Designing a minibinder for a terminase small subunit

The target is the terminase small subunit from unclassified Dolichocephalovirinae, or possibly one domain of it: MGLTYREFVARICADGEAEVSRAYTDPYKRAGALRGFSEARETVDADDLKGLLASARQDTRDAKRRAQDGGDEERLVALYWFARLRERQLEWVANVVSASRYNQRLPVIVPPTQSAWAKAAEILGKAP

The starting binder has 82 residues: HPYDFDEAFKNNPEYRKFTRRYKALVYVRRRLFFRLNGGTDEEAEAAFKNGFPNDDDPEPLTDEEIAEALAAVAASGDFLLA

Structure prediction before any mutation:
């Protein structure tokens, strides 16, 4: 059973979402990063994700301009951080999706058997 | 002197902490995925690099960062997907 686009994106996003709370204490940065991952999950294909990323890049440019025009006022800079991290997370998801097209997509190996865990430890313990 | 948005973004400690951690998780899952499905370390490395073309922090992942990411993947119970 292969992964659908949506299942693949959900996996890519899940790690990021789990780590956002650990990394970001600032509420605007945290909200922006989470928004980027949640929006990526809702896309229907890679072209949809590219369109969303282009829109997010424009939003970042607009937020930066507003902050500059507002003399770098604290609230406007915070809104820039929201937009910038939303854009960055979308970019990372888009890049990972694009990278999977260069390498043949492999079946998901789901059950964490004892041998799978032992093999995982061997692989990473013997990294070149 | 005016606020340097590009410098503030690239050097933000919360952003850099997240970046190092997420890269480590991607790296671990990519390497496990390829190796358990008949791929090579070279293929896994290429897939990892292609996932981060605009990497603001290109310093190699440390053994500690990789070990912590593996522990997190193991705790998730779903380490073979990426």

The site is mostly helical. The binder's first helix lies against the target stretch from K64 to R88, while its long second helix runs past target Y24, E19, D15 and W92 toward L124. All structures and effects on binding described here come from computational prediction, not from laboratory measurement.

Problem: N50 and G51, in the binder's third helix, only graze the target around N95 and A99. If N50I and G51V were the only differences from the start, would binding remain the same?

Solution: No, it is predicted to increase, and this becomes the working design. I50 rests on target S98, A99 and Y102, while V51 meets target N95 and V96 and forms a backbone hydrogen bond to N95. Closer packing probably helps, though neither change is tested alone.

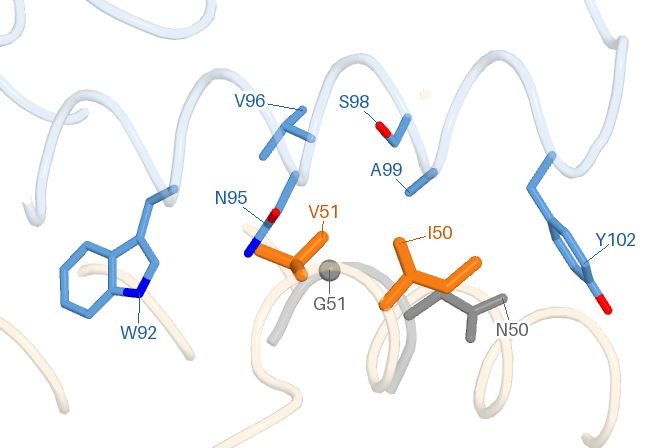
G51V and N50I are shown near N95, V96, A99 and Y102, with old side chains gray, new ones orange and target residues blue. Throughout, dashed lines are the polar contacts of just the one model drawn; only those that persist from model to model count as bonds in the text.

Problem: Binder loop residue N12 touches target K29 and W81, while L81, in the binder's tail, has no steady partner. Should N12D and L81A go into affinity maturation?

Solution: They are optional, since predicted binding seems unaffected, and the working design stays. D12 keeps target W81 and forms a salt bridge with K29, which may only repay the cost of drawing the charges out of water. A81 also lacks a partner.

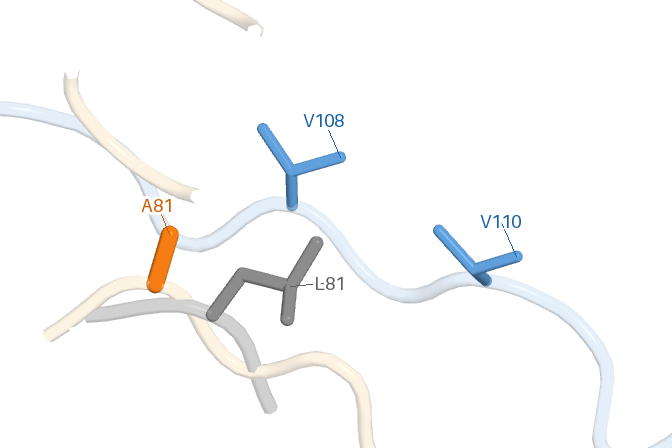
L81A is shown with target V108 and V110.

Problem: In the binder's second helix, Y27 has no lasting target contact and F33 leans on target L106. What consequence do Y27I and F33M have for binding?

Solution: Essentially none is predicted, and neither is kept. I27 still has no partner, and M33 only brushes target N103 and P107. Neither ring seems essential in this setting.

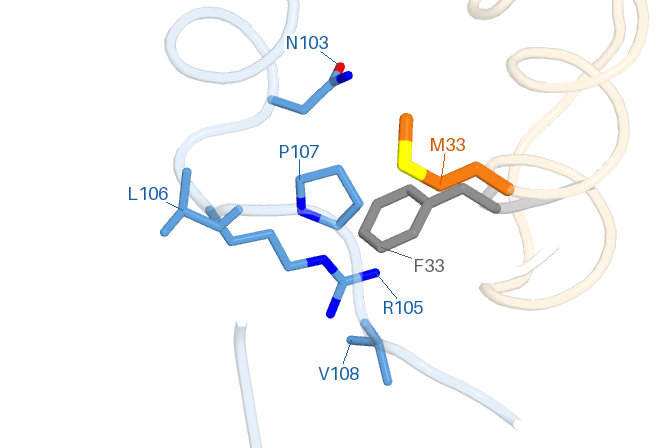
F33M is shown with target N103, L106 and P107.

Problem: F5, in the binder's first helix, lies against target K64, A67, Q68 and Y80. Does F5L make the binder stick better?

Solution: No, modelled binding stays roughly where it was, and F5 remains. Leucine reaches target K64, V77 and Y80, so a smaller hydrophobic side chain appears adequate.

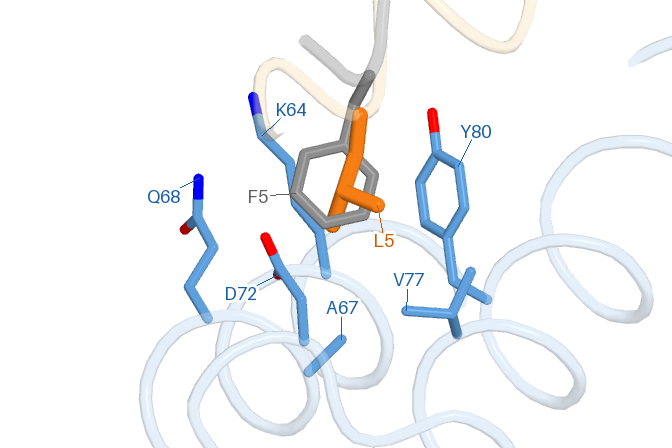
F5L is shown with target K64, A67, Q68, V77 and Y80.

Problem: Binder T19, in the second helix, touches target W92, and binder I50 touches target S98, A99 and Y102. With only T19Y and I50V changed, would binding remain the same?

Solution: No, it is predicted to fall sharply, and both are dropped. No reliable bound arrangement emerges, so there are no new contacts to read. A bulky tyrosine may crowd target W92, but its effect cannot be separated from that of I50V.

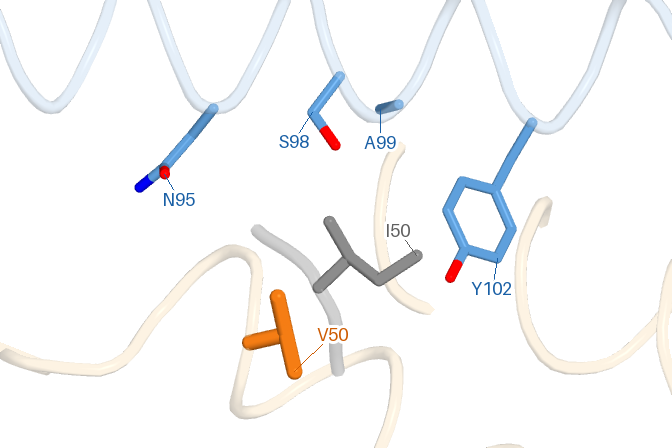
I50V is shown with target N95, S98, A99 and Y102.

Problem: Binder R30, in the second helix, hydrogen bonds to target S100 and the backbone of A99. Should R30M go into affinity maturation?

Solution: Yes, it seems to boost predicted binding and joins the working design. Methionine gives up those bonds and settles against target F8, while binder Y22 gains contacts with target I12 and F37. A flexible nonpolar chain probably suits this aromatic neighbor better than a charged one.

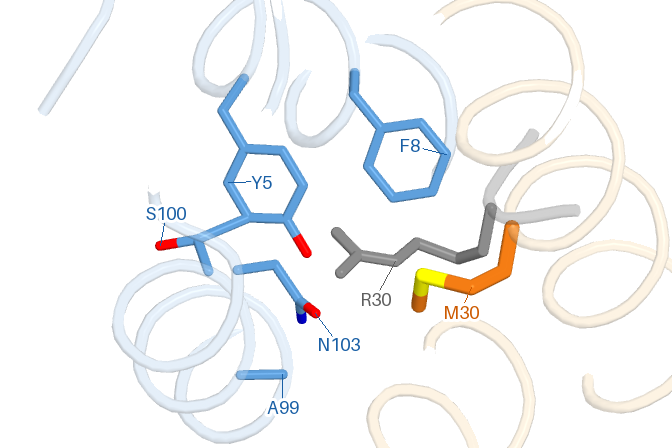
R30M is shown with target F8, A99 and S100.

Problem: Binder F9, in the first helix, contacts target W81, R84, L85 and R88, while the binder's terminal A82 has no steady partner. What do F9V and A82M do to binding?

Solution: Computed binding becomes weaker, so neither is kept. V9 reaches only target W81, and M82 picks up target F8. Losing the ring's broad contact plausibly outweighs that gain.

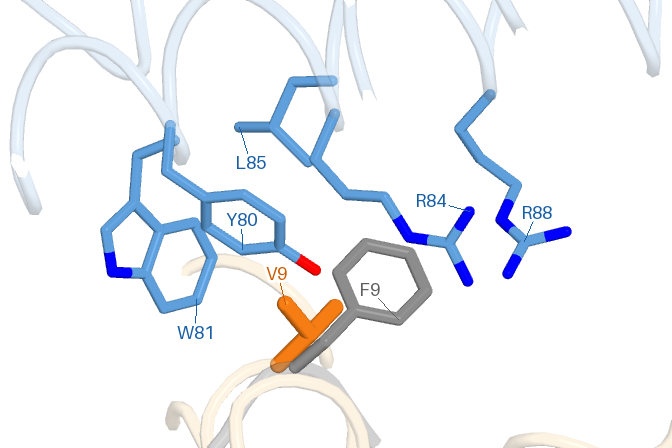
F9V is shown with target W81, R84, L85 and R88.

Problem: Binder F9 covers that same patch, and E14, in the second helix, touches target Y24 and hydrogen bonds to T25. Do F9I and E14M make the binder stick better?

Solution: No, predicted binding is worse, and the working design stays. I9 retains target W81, R84 and L85 but misses R88. M14 contacts target A23, Y24, D26 and K29 without the T25 bonds. Either loss could be responsible.

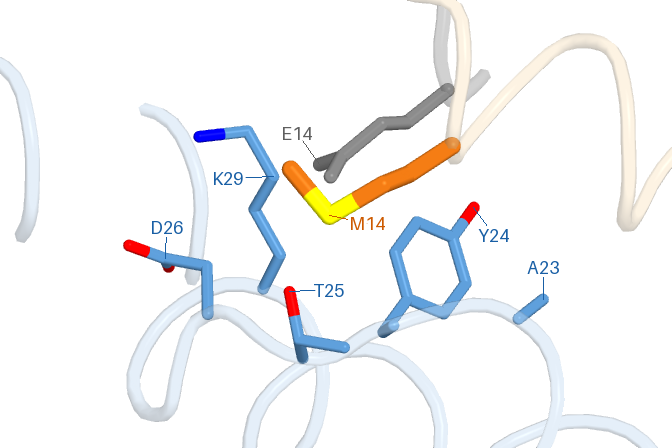
E14M is shown with target A23, Y24, T25, D26 and K29.

Problem: Binder loop residue G39 makes no consistent target contact. If G39Y were the only difference, would binding remain the same?

Solution: Yes, it is expected to stay about the same, and glycine remains. Tyrosine reaches target N103, but this contact is perhaps too peripheral to matter.

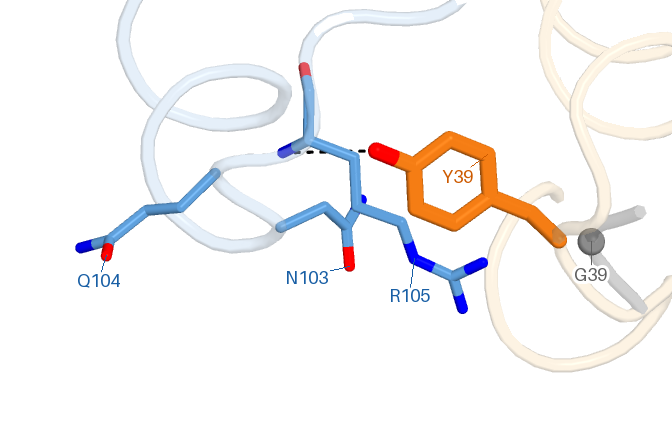
G39Y is shown with target N103, Q104 and R105.

Problem: Binder E14 engages target Y24 and T25. Its neighbor Y15 rests on target L85 and W92 and hydrogen bonds to R88. Should E14I and Y15I go forward?

Solution: No, they seem to undermine predicted binding severely. The binder shifts, leaving I14 on target Y24 and I15 on target Y24 and W81. Isoleucine side chains cannot make the former hydrogen bonds, which may help position the helix.

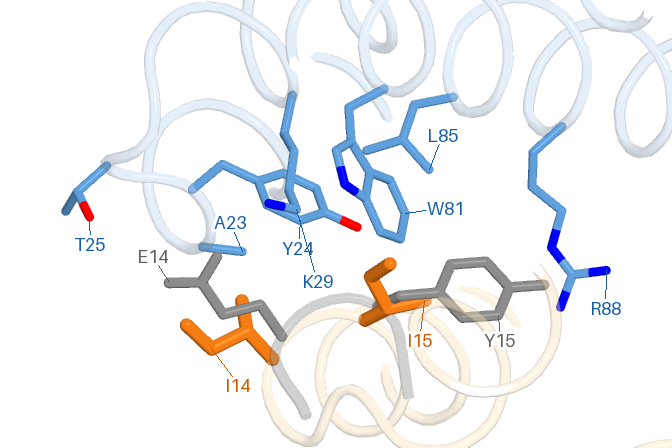
Y15I and E14I are shown with target Y24, T25, W81, L85 and R88.

Problem: Binder R29, in the second helix, touches target F8 and R11 and forms a salt bridge with D15. What consequence does R29K have?

Solution: Modelled binding is about unchanged, and arginine stays. Lysine preserves the contact with target F8 and the bridge to D15, suggesting that either positive side chain serves.

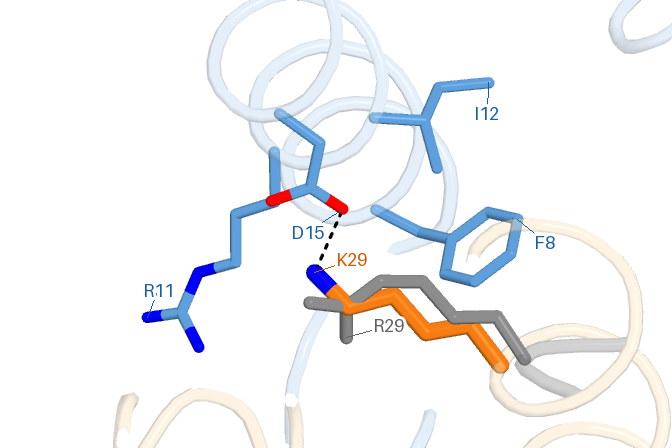
R29K is shown with target F8, R11, I12 and D15.

Problem: With M30 in the working design, binder F5 contacts target K64, A67, Q68, V77 and Y80. Does F5L improve binding in this setting?

Solution: No, predicted binding again holds about level, and the change is not kept. L5 retains target K64, V77 and Y80 and adds a backbone hydrogen bond to Y80. Binder D6 gains contacts as binder Y3 loses them, possibly an even trade.

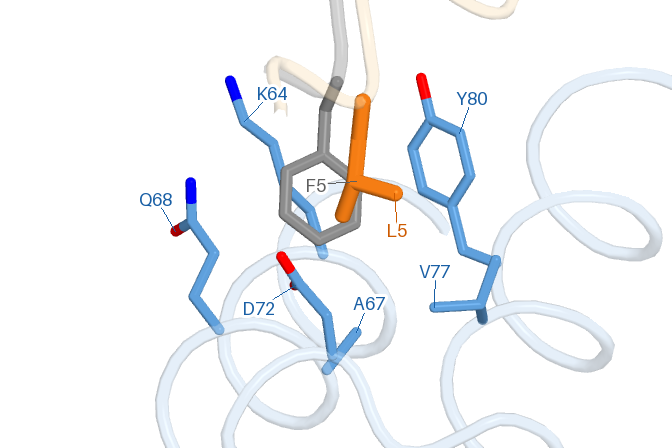
F5L is shown with target K64, D72, V77 and Y80.

Problem: Binder loop residue Y3 touches target V77 and hydrogen bonds with D72 and W81, while binder I50 sits on target A99 and Y102. Would binding remain the same with Y3V and I50Y?

Solution: Yes, roughly, according to the prediction, so the working design stays. V3 touches only target D72, and Y50 lies on target N95, S98 and A99. Both positions may be tolerant, or the effects may cancel.

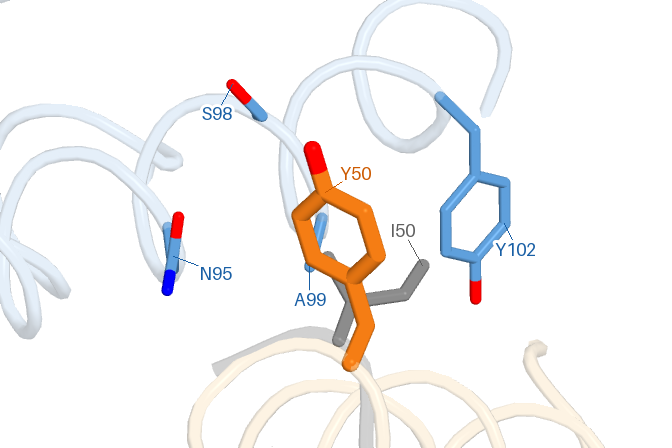
I50Y is shown with target N95, S98, A99 and Y102.

Problem: Binder Y22, in the second helix, contacts target I12, D15, G16, F37 and W92 and hydrogen bonds to the I12 backbone. Binder I50 touches target A99 and Y102. Should Y22M and I50N go into affinity maturation?

Solution: Yes, together they seem to boost computed binding, and both enter the working design. M22 fits among target G16, E19, F37 and W92, while the restored N50 just skims target N95. Flexible methionine may suit the pocket better, but the contacts do not clearly explain the gain.

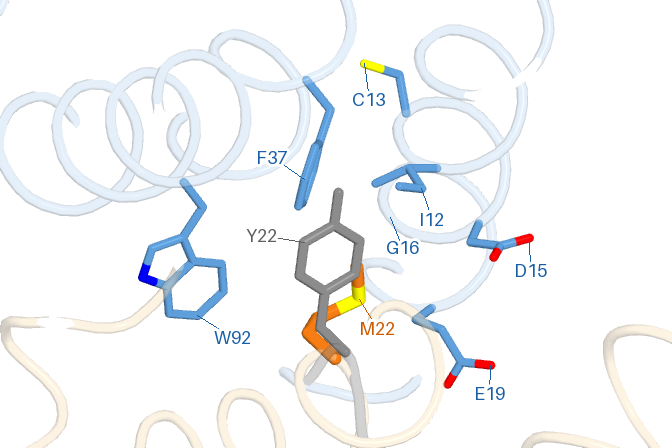
Y22M is shown with target I12, G16, E19, F37 and W92.

Problem: Binder N12 touches target W81, and L70, in the binder's fourth helix, touches target L124 and K126. What consequence do N12M and L70S have?

Solution: Little or none is predicted, and neither is kept. M12 adds target K29, while S70 hardly reaches target I123 and L124. Packing gained at one position may offset packing lost at the other.

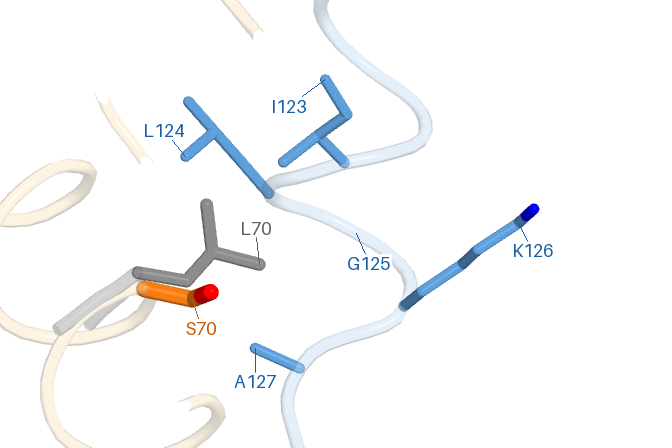
L70S is shown with target I123, L124 and K126.

Problem: Binder F9 lies against target W81, R84 and R88, while E43, in the binder's third helix, has no steady partner. Do F9Y and E43R make the binder stick better?

Solution: No, they make predicted binding worse and are dropped. Y9 keeps those contacts and adds a hydrogen bond to target R88, and R43 grazes target Y102. The contacts do not explain the decline, though burying a hydroxyl or reversing a charge could be costly.

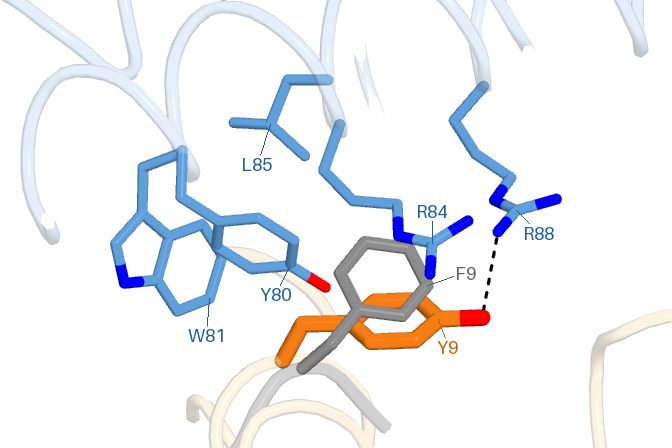
F9Y is shown with target W81, R84 and R88.

The best design overall carries Y22M, R30M and G51V and is predicted to bind far better than the start: HPYDFDEAFKNNPEYRKFTRRMKALVYVRMRLFFRLNGGTDEEAEAAFKNVFPNDDDPEPLTDEEIAEALAAVAASGDFLLA

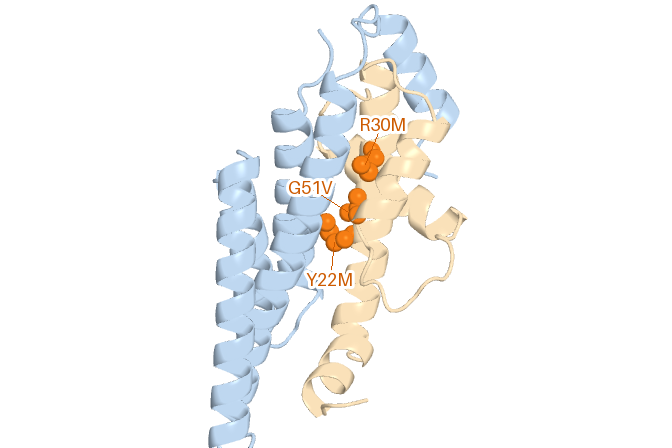
The final complex is shown with the target pale blue, the binder pale orange and the side chains that differ from the start as orange spheres.

Against this target, the predictions favor nonpolar packing supported by well-placed polar contacts. The clearest preference is methionine over arginine at binder position 30, beside target F8. Binder M22 against target F37 and W92, and binder V51 against target N95 and V96, also belong to the favored design, though each arrives with a second change.

The predictions also favor keeping the binder's F9 ring against target W81, R84 and R88, its E14 and Y15 hydrogen bonded to target T25 and R88, and its small T19 beside target W92. Binder position 29 accepts arginine or lysine opposite target D15, and position 5 accepts phenylalanine or leucine. Judging from paired changes, the things to avoid are replacing F9, adding bulk at position 19, and stripping the hydrogen-bonding groups from positions 14 and 15.